Target, a putative restriction endonuclease domain-containing protein from Bacteroidota: MTLSLENLPQEQLEGMNVKFGLDQMDDDAFYDFCRLNEELKLEQNPDGTIVVMPNTGGKTGNRNLKIASRLDLWTETYGGIGFDSSTAFKLPNGATRSPDAAWISDERWAALTEKQREKFPPLAPDFVVELMSASDQLPRAKEKMLEYINNGVQLGWLIDPVRQEVFIYRADGTISKHTDFEQPLTGEIVLPSFTFDLRLLLR

Starting nanobody, numbered sequentially along the chain: QVQLQESGGGLVEAGGSLRLSCLGSGLLSNFRTVGWFRQAPGKEREFVASIVIKKGITNYADSVKGRFTISRDNAKNTVYLQMSSLKPEDTAVYYCAGEGRLRGAVWGQGTQVTVSS

Folding the sequences together gives this model.
């Protein structure tokens, strides 16, 4: 059976799970598949299921920019490599995930081969951000954050600007809820002195 | 098990000085970054200062810049926080934390600093 995606409305494609044949697509094949389908934002579950992720609306795109730009500016002083939502990472559990922002220490980035840097880096970032849109479901977003932590992420932010809630996930298993958007988020010891003014996401 | 232990807290008058120590039980070399955080009663824990162990890069919260200095002594496996010009608002439990090659942050037990007027 062949599934054609070209004639489906974009809103019907979001959240669609697509399974291929008998075997998982290898990393190179999945990378090439994503390049052939650049109009779609794709992730892959550990079992090989391909998930079509939501397109970015104008507010979400602006909020992503505000987060990624502050992270990038911080790296000019403290090092490491920041990423926006256009980069996917191959996690140890076999999933490929595209966080809305991410950061990797210089040491871990330098340990990759050039091919690994040019494709989906095969590691969990040290820091990730997931920014919720109106169409996102909180229980699924929380499952994704736990996946990140369980695969080696040290600090994760799940930000819901509509409900004005942030869930902060840490590698030691603790989770905090932050509801006062007058108080900035901090990078804690993972991103020392990094702060993010949550009020930027309300405008 | 890697452990961090703080010492040097106590009662001091405003304008005074204290030096906090964080002994890296287990191996300070296992951390990329070591830092100090503090928590006043009823408030959230906040960043104070950090040092990137290998590079020596330091950073400070705005509220302590010019008054506090973080440093390390690798031979003693110790990180210090030299606190000067102390104010009553510096009163808190001070925690040492380390992050790096170990999974998760490692926290000390905390040491009380009380600055009287």
């Amino acid at each position: 059976m062949t599934l054609s995606l070209e004639n489906l409305p974009q809103e019907q494609l979001e959240g669609m799970n697509v399974k291929f044949g008998l075997d998982q697509m290898d990393d190179d094949a999945f990378y090439d598949f994503c390049r052939l389908n650049e109009e779609l934002k794709l992730e892959q579950n550990p079992d090989g299921t391909i998930v079509v992720m939501p397109n970015t609306g104008g507010k979400t795109g602006n909020r992503n920019l505000k987060i990624a730009s502050r992270l990038d500016l911080w790296t000019e002083t403290y090092g490491g490599i920041g990423f926006d939502s256009s980069t996917a990472f191959k996690l140890p559990n076999g999933a490929t995930r595209s966080p809305d922002a991410a950061w990797i220490s210089d040491e871990r980035w330098a340990a990759l081969t050039e091919k690994q840097r040019e494709k989906f880096p095969p590691l969990a970032p040290d820091f990730v951000v997931e920014l919720m849109s109106a169409s996102d479901q909180l229980p699924r977003a929380k499952e994704k954050m736990l996946e990140y932590i369980n695969n080696g992420v040290q600090l994760g932010w799940l930000i819901d600007p509509v409900r004005q809630e942030v869930f902060i996930y840490r590698a030691d298993g603790t989770i905090s809820k932050h509801t006062d958007f007058e108080q900035p988020l901090t990078g804690e010891i993972v991103l020392p002195s990094f702060t993010f003014d949550l009020r930027l996401l309300l405008r | 098990q890697v452990q961090l232990q703080e010492s040097g807290g106590g009662l001091v008058e405003a304008g005074g000085s204290l030096r906090l120590s964080c002994l890296g039980s287990g191996l300070l070399s296992n951390f990329r970054t070591v830092g100090w955080f503090r928590q006043a009663p009823g408030k959230e824990r906040e960043f104070v200062a950090s040092i990137v162990i290998k590079k020596g890069i330091t950073n400070y919260a705005d509220s302590v810049k010019g008054r506090f200095t973080i440093s390390r002594d690798n031979a003693k496996n110790t990180v210090y926080l030299q606190m000067s010009s102390l104010k009553p608002e510096d009163t808190a439990v001070y925690y040492c934390a380390g992050e790096g090659r170990l999974r998760g942050a490692v926290w000390g037990q905390g040491t009380q600093v009380t600055v009287s007027s």

Nothing here is measured: the structures and all effects on binding are a model's predictions.

## Mutant G98I

True or false: G98I makes the nanobody a weaker binder of the target.

Prediction: True, it becomes weaker. In the starting design, which is the first reference, CDR3 residue Gly98 only grazes the target's Ile189. With isoleucine there, the model finds no reliable way to seat the nanobody. A branched side chain may not fit, or the loop may need glycine's backbone freedom. The reference stays unchanged.

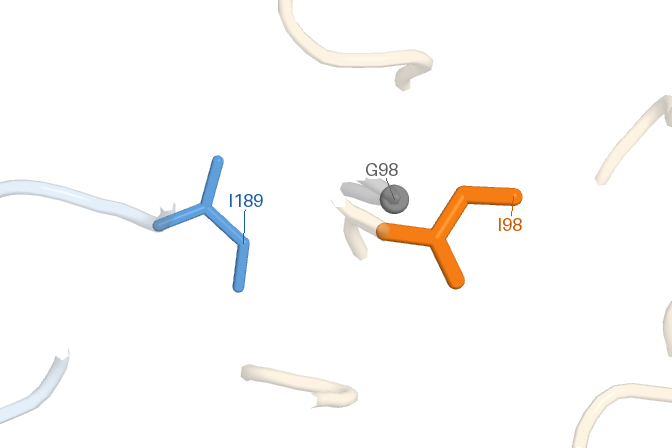
G98I beside the target's Ile189, with the old side chain in gray, the new one in orange and target residues in blue. Here and below, any dashes link polar atoms that lie close in one sampled model; only those that persist from model to model count as bonds in the text.

## Mutant V34M

Which tag fits the V34M mutant: better, worse or tie?

Prediction: Worse. The binder's Val34, in CDR1, makes only glancing contact with the target's Ile189, and the methionine mutant has no dependable binding pose. So faint a contact does not explain the loss. Valine may instead help support the nanobody's own loops, a job the longer methionine could do less well. The replacement is dropped.

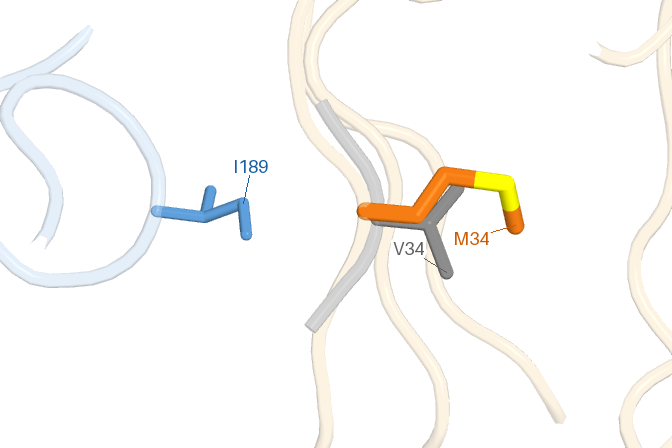
V34M near the target's Ile189.

## Mutant R103D

What's the binding outcome of R103D?

Prediction: A reduction. Arg103 in the binder's CDR3 donates a hydrogen bond to the backbone of the target's Ile149. Aspartate is much shorter, carries the opposite charge and cannot donate that bond. This may be why the mutant settles into no convincing pose. The starting design remains the reference.

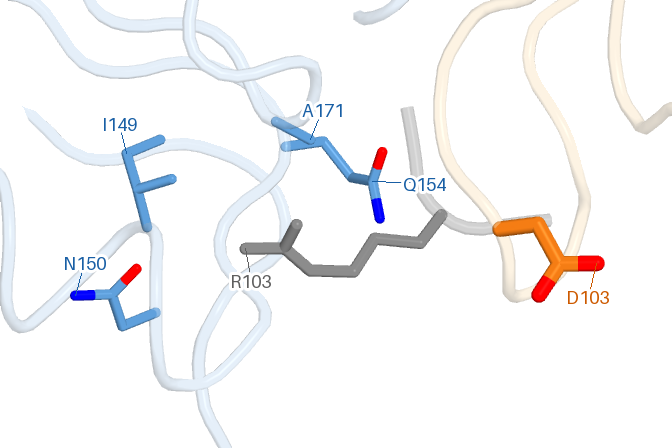
R103D laid onto the reference pose, with the target's Ile149, Asn150, Gln154 and Ala171.

## Mutant K55G

True or false: K55G weakens the nanobody's hold on the target.

Prediction: False; its binding barely shifts. Lys55 in CDR2 forms a salt bridge with the target's Asp106, whereas glycine keeps no consistent contact. The bridge therefore seems to contribute little, as is common when water competes for both charges. The reference keeps its lysine.

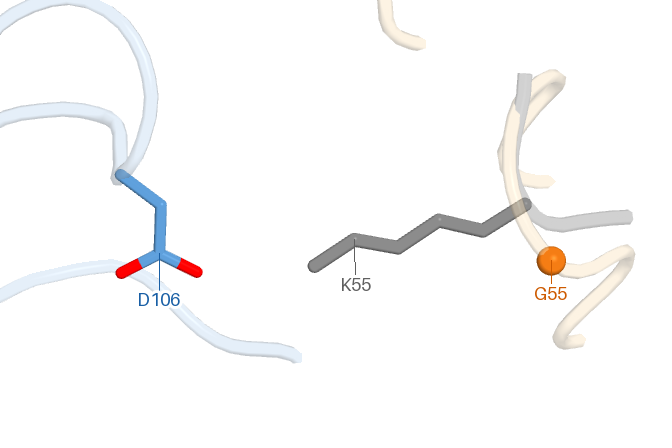
K55G with the target's Asp106.

## Mutant I57E

Should the I57E mutant be tagged better, worse or tie?

Prediction: Better, by a wide margin. Ile57 in CDR2 simply rests against the target's Tyr78. Glutamate keeps that packing and adds hydrogen bonds to the target's Tyr78 and Ser193. Both carry hydroxyl groups, natural partners for a carboxylate that an all-hydrocarbon side chain cannot use.

The nanobody also shifts on the target. Its Thr33 gains a hydrogen bond to the backbone of the target's Ile189, and its framework residue Glu44 now lies against the target's Ser176 and bonds to the backbone of Lys177. In exchange, the binder's Thr33 and Ser50 leave the target's Pro192, and its Asn59 stops bonding to Tyr78. The benefit probably reflects both the new bonds at position 57 and this reseating. I57E is carried forward as the new reference.

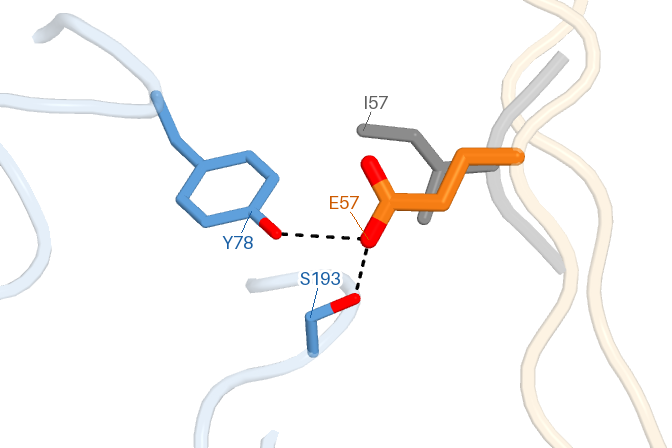
I57E with the target's Tyr78 and Ser193, the old binder laid onto the new pose.

## Mutant A97E

What does A97E do to binding?

Prediction: A large reduction. Ala97, at the base of the binder's CDR3, only brushes the target's Ile189. With glutamate in its place, no trustworthy pose emerges. A larger, charged group probably sits badly near that hydrophobic residue, or disturbs the nanobody's own packing, though without a pose the cause is uncertain. Alanine stays.

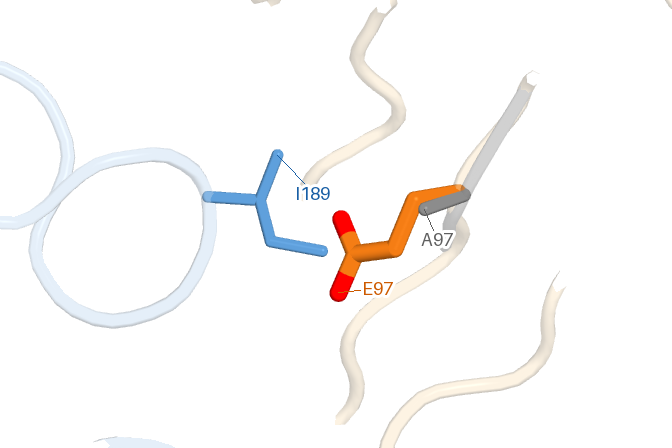
A97E laid onto the reference pose, near the target's Ile189.

## Mutant E99Y

True or false: E99Y leaves the nanobody binding more weakly.

Prediction: False, it becomes a stronger binder. Glu99 in CDR3 lies against the target's Gln154, Ile189 and Val190, with its negative charge close to that of the target's Asp126. Tyrosine keeps the contacts with Ile189 and Val190. It likely helps by removing the repulsion and offering those hydrophobic side chains an aromatic ring.

Elsewhere, the binder's Arg32 comes to rest on the target's Tyr78 and Pro192 and bonds to the Tyr78 backbone, while the binder's Leu102 leaves the target's Glu107. The reference now carries both I57E and E99Y.

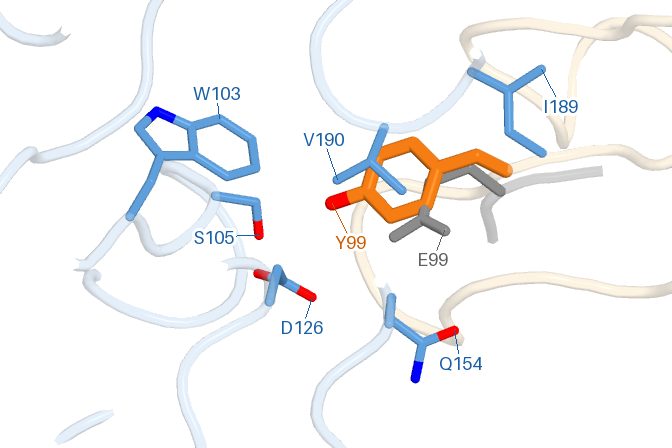
E99Y among the target's Trp103, Ser105, Asp126, Gln154, Ile189 and Val190.

## Mutant E57I

Better, worse or tie: which describes the E57I mutant?

Prediction: Worse, and greatly so. This replacement restores the original CDR2 residue while keeping the binder's Tyr99. Isoleucine still touches the target's Tyr78, but the hydrogen bonds to Tyr78 and Ser193 vanish and the pose moves. The binder's Thr33 loses its bond to the target's Ile189 backbone, and its Arg32 swings from the target's Tyr78 and Pro192 toward Trp103, Ser105 and Glu107.

A new salt bridge to that Glu107 does not make up the difference. Glutamate is thus favored at position 57 with either residue at 99, and the reference keeps it.

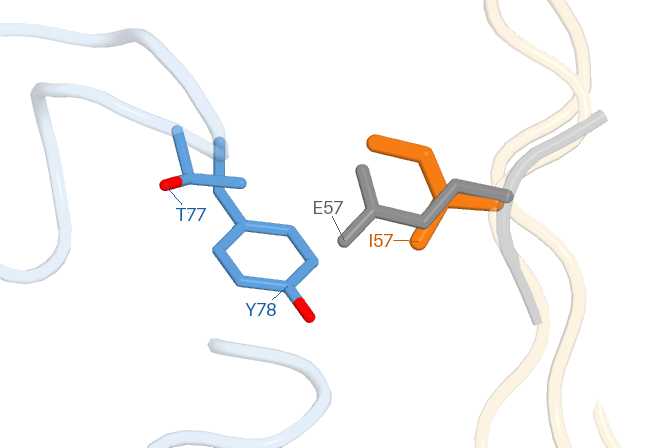
E57I with the target's Thr77 and Tyr78, the old binder laid onto the new pose.

## Mutant R101G

How does binding respond to R101G?

Prediction: No meaningful shift. Arg101 in CDR3 lies against the target's Ser105 and Glu107, bonding to the first through its own backbone and forming a salt bridge with the second. Glycine retains only a faint touch on Ser105. The binder's Arg32 also leaves the target's Pro192, but its Leu102 gains contact with the target's Glu107 and Arg108. Either the arginine contributes little or its neighbor compensates. The reference is unchanged.

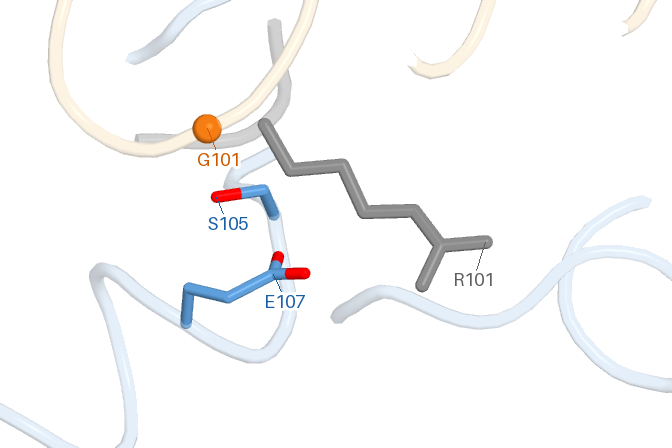
R101G with the target's Ser105 and Glu107.

## Mutant T33M

True or false: the T33M mutant binds more weakly than the reference.

Prediction: True, it becomes much weaker. Thr33 in CDR1 sits against the target's Ile189 and hydrogen bonds to its backbone. Methionine, longer and lacking a hydroxyl, loses both interactions and lies on the target's Pro192 instead.

The pose shifts, separating the binder's Phe37 from the target's Arg170 and moving its Arg32 from the target's Tyr78 and Pro192 to Trp103 and Glu107. The binder's Asn59 regains its bond to Tyr78, to little avail. Threonine's compact shape and hydroxyl appear to hold the favored pose in place, and it is retained.

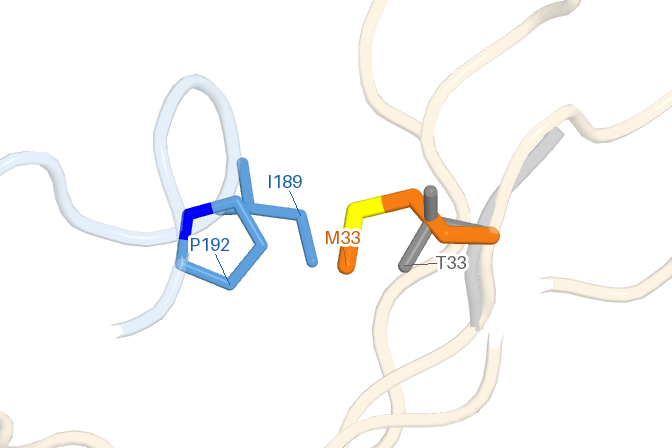
T33M with the target's Ile189 and Pro192, the old binder laid onto the new pose.

## Mutant R101E

Does the R101E mutant earn the tag better, worse or tie?

Prediction: Tie. Glutamate at this CDR3 position keeps the backbone hydrogen bond to the target's Ser105 and the packing on Ser105 and Glu107, but the salt bridge becomes a meeting of like charges. As with glycine, the binder's Leu102 picks up the target's Glu107 and its Arg32 leaves Pro192. Since positive, negative and absent side chains all fare alike, charge seems to matter little here. Arg101 remains in the reference.

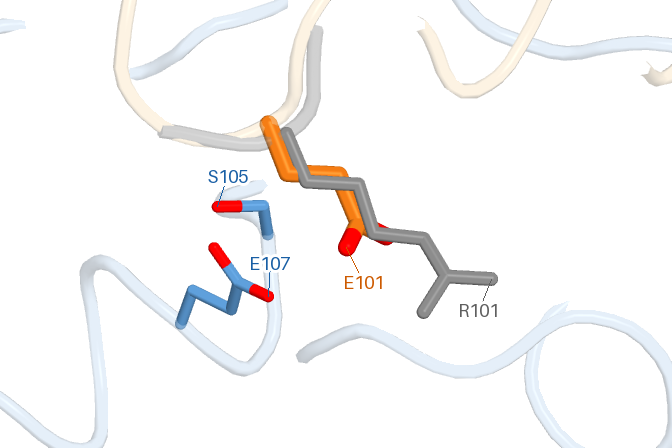
R101E with the target's Ser105 and Glu107.

## Mutant V52F

What's the effect of V52F on binding?

Prediction: A steep reduction. Val52 in CDR2 nestles against the target's Pro192. Phenylalanine gives up that contact for one with the target's Tyr78, and the binder's Arg32 loses its packing on both. The binder's Tyr99 gains contact with the target's Trp103 and Asp126, and its Leu102 with Glu107, without rescuing the mutant. The ring is probably too bulky for the space beside the proline. Valine stays.

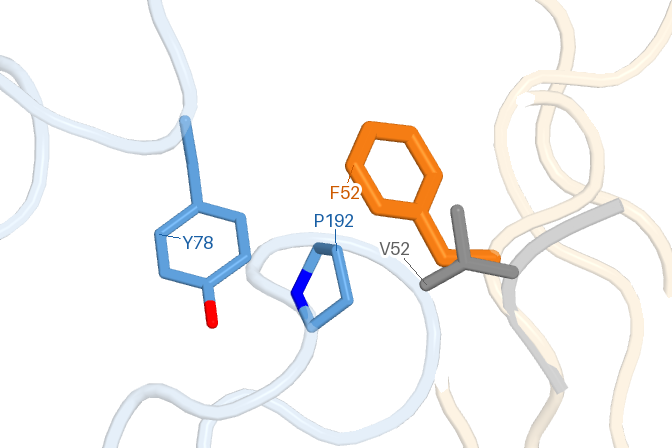
V52F with the target's Tyr78 and Pro192.

## Mutant Y99R

True or false: Y99R lowers the nanobody's affinity for the target.

Prediction: True, and sharply. Like tyrosine, arginine at this CDR3 position touches the target's Ile189 and Val190, and it adds a salt bridge with Asp126. However, the binder's Thr33 loses its bond to the Ile189 backbone and its Arg32 leaves the target's Tyr78 and Pro192, while its Phe47 gains contact with the target's Thr186.

Both glutamate and arginine fare worse than tyrosine here. That suggests this partly hydrophobic spot prefers a neutral ring to a charge of either sign, even a complementary one. The reference keeps Tyr99.

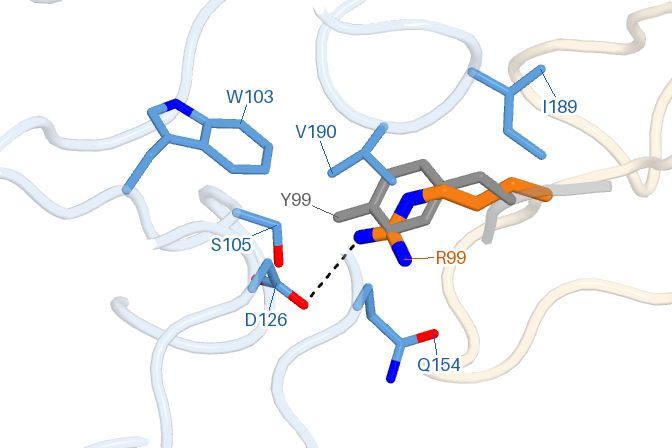
Y99R among the target's Trp103, Ser105, Asp126, Gln154, Ile189 and Val190.

## Mutant R32G

Which label suits the R32G mutant: better, worse or tie?

Prediction: Tie. Arg32 in CDR1 lies across the target's Tyr78 and Pro192 and bonds to the Tyr78 backbone. Glycine makes no lasting contact, while the binder's Tyr99 gains the target's Gln154 and its Arg101 gains the target's Trp103. Arg32 thus looks dispensable, so its movements in other mutants may be a symptom of altered seating more than a cause of their outcomes. The replacement is not adopted.

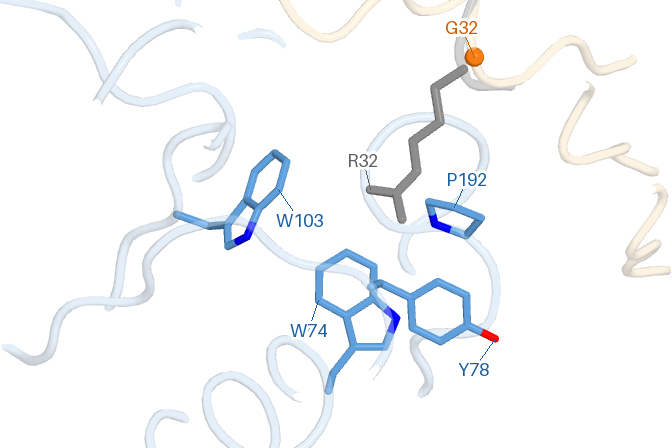
R32G with the target's Trp74, Tyr78, Trp103 and Pro192.

## Mutant A105T

What happens to binding with A105T?

Prediction: No appreciable change. Ala105 in CDR3 bonds to the target's Gln154 through its backbone. Threonine preserves this and adds a side-chain hydrogen bond to the same residue. The extra bond may merely replace one that the polar groups would otherwise make with water. The reference keeps alanine.

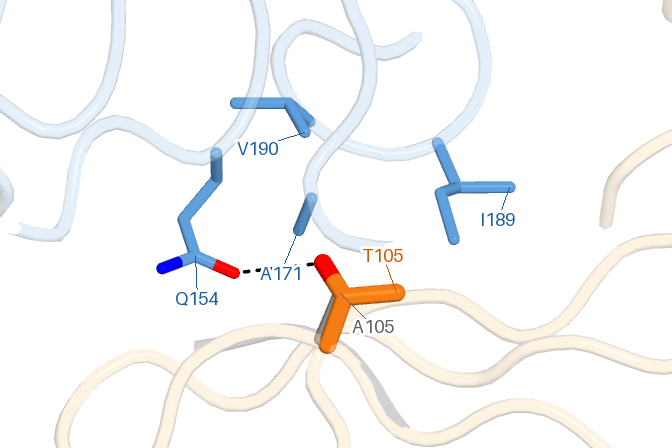
A105T with the target's Gln154, Ala171, Ile189 and Val190.

## The resulting design

The best design overall carries I57E and E99Y. It has a confidently modelled interface and is predicted to bind far better than the starting nanobody.

Final sequence: QVQLQESGGGLVEAGGSLRLSCLGSGLLSNFRTVGWFRQAPGKEREFVASIVIKKGETNYADSVKGRFTISRDNAKNTVYLQMSSLKPEDTAVYYCAGYGRLRGAVWGQGTQVTVSS

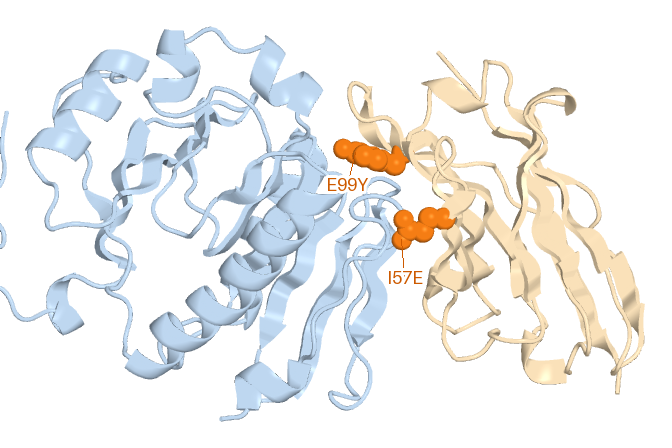
The whole final complex, with the target in pale blue, the binder in pale orange and the side chains that differ from the start as orange spheres.

## What this target wants

The predictions favor a binder seated on the target's loop from Glu188 to Ser193 and on the nearby helix residue Tyr78. Binder position 57 does best with glutamate, which hydrogen bonds to Tyr78 and Ser193. Position 99 prefers neutral, aromatic tyrosine against Ile189 and Val190. Position 33 suits a small hydroxyl-bearing residue that reaches the Ile189 backbone, and position 52 a compact hydrophobic one against Pro192.

The binder's framework adds further modelled contacts, none probed by replacement. Its Phe37 and Phe47 lie on the target's Glu188, while its Glu44, Arg45 and Trp107 meet the target's stretch from Arg170 to Lys177.

The predictions argue against extra bulk at binder positions 33, 34, 52 and 98, and against glutamate at 97 or either charge at 99. Aspartate at 103 is also disfavored, though it is tried only in the starting design. Binder positions 32, 55, 101 and 105 tolerate the replacements tried, so an added salt bridge or hydrogen bond should not by itself be expected to improve binding.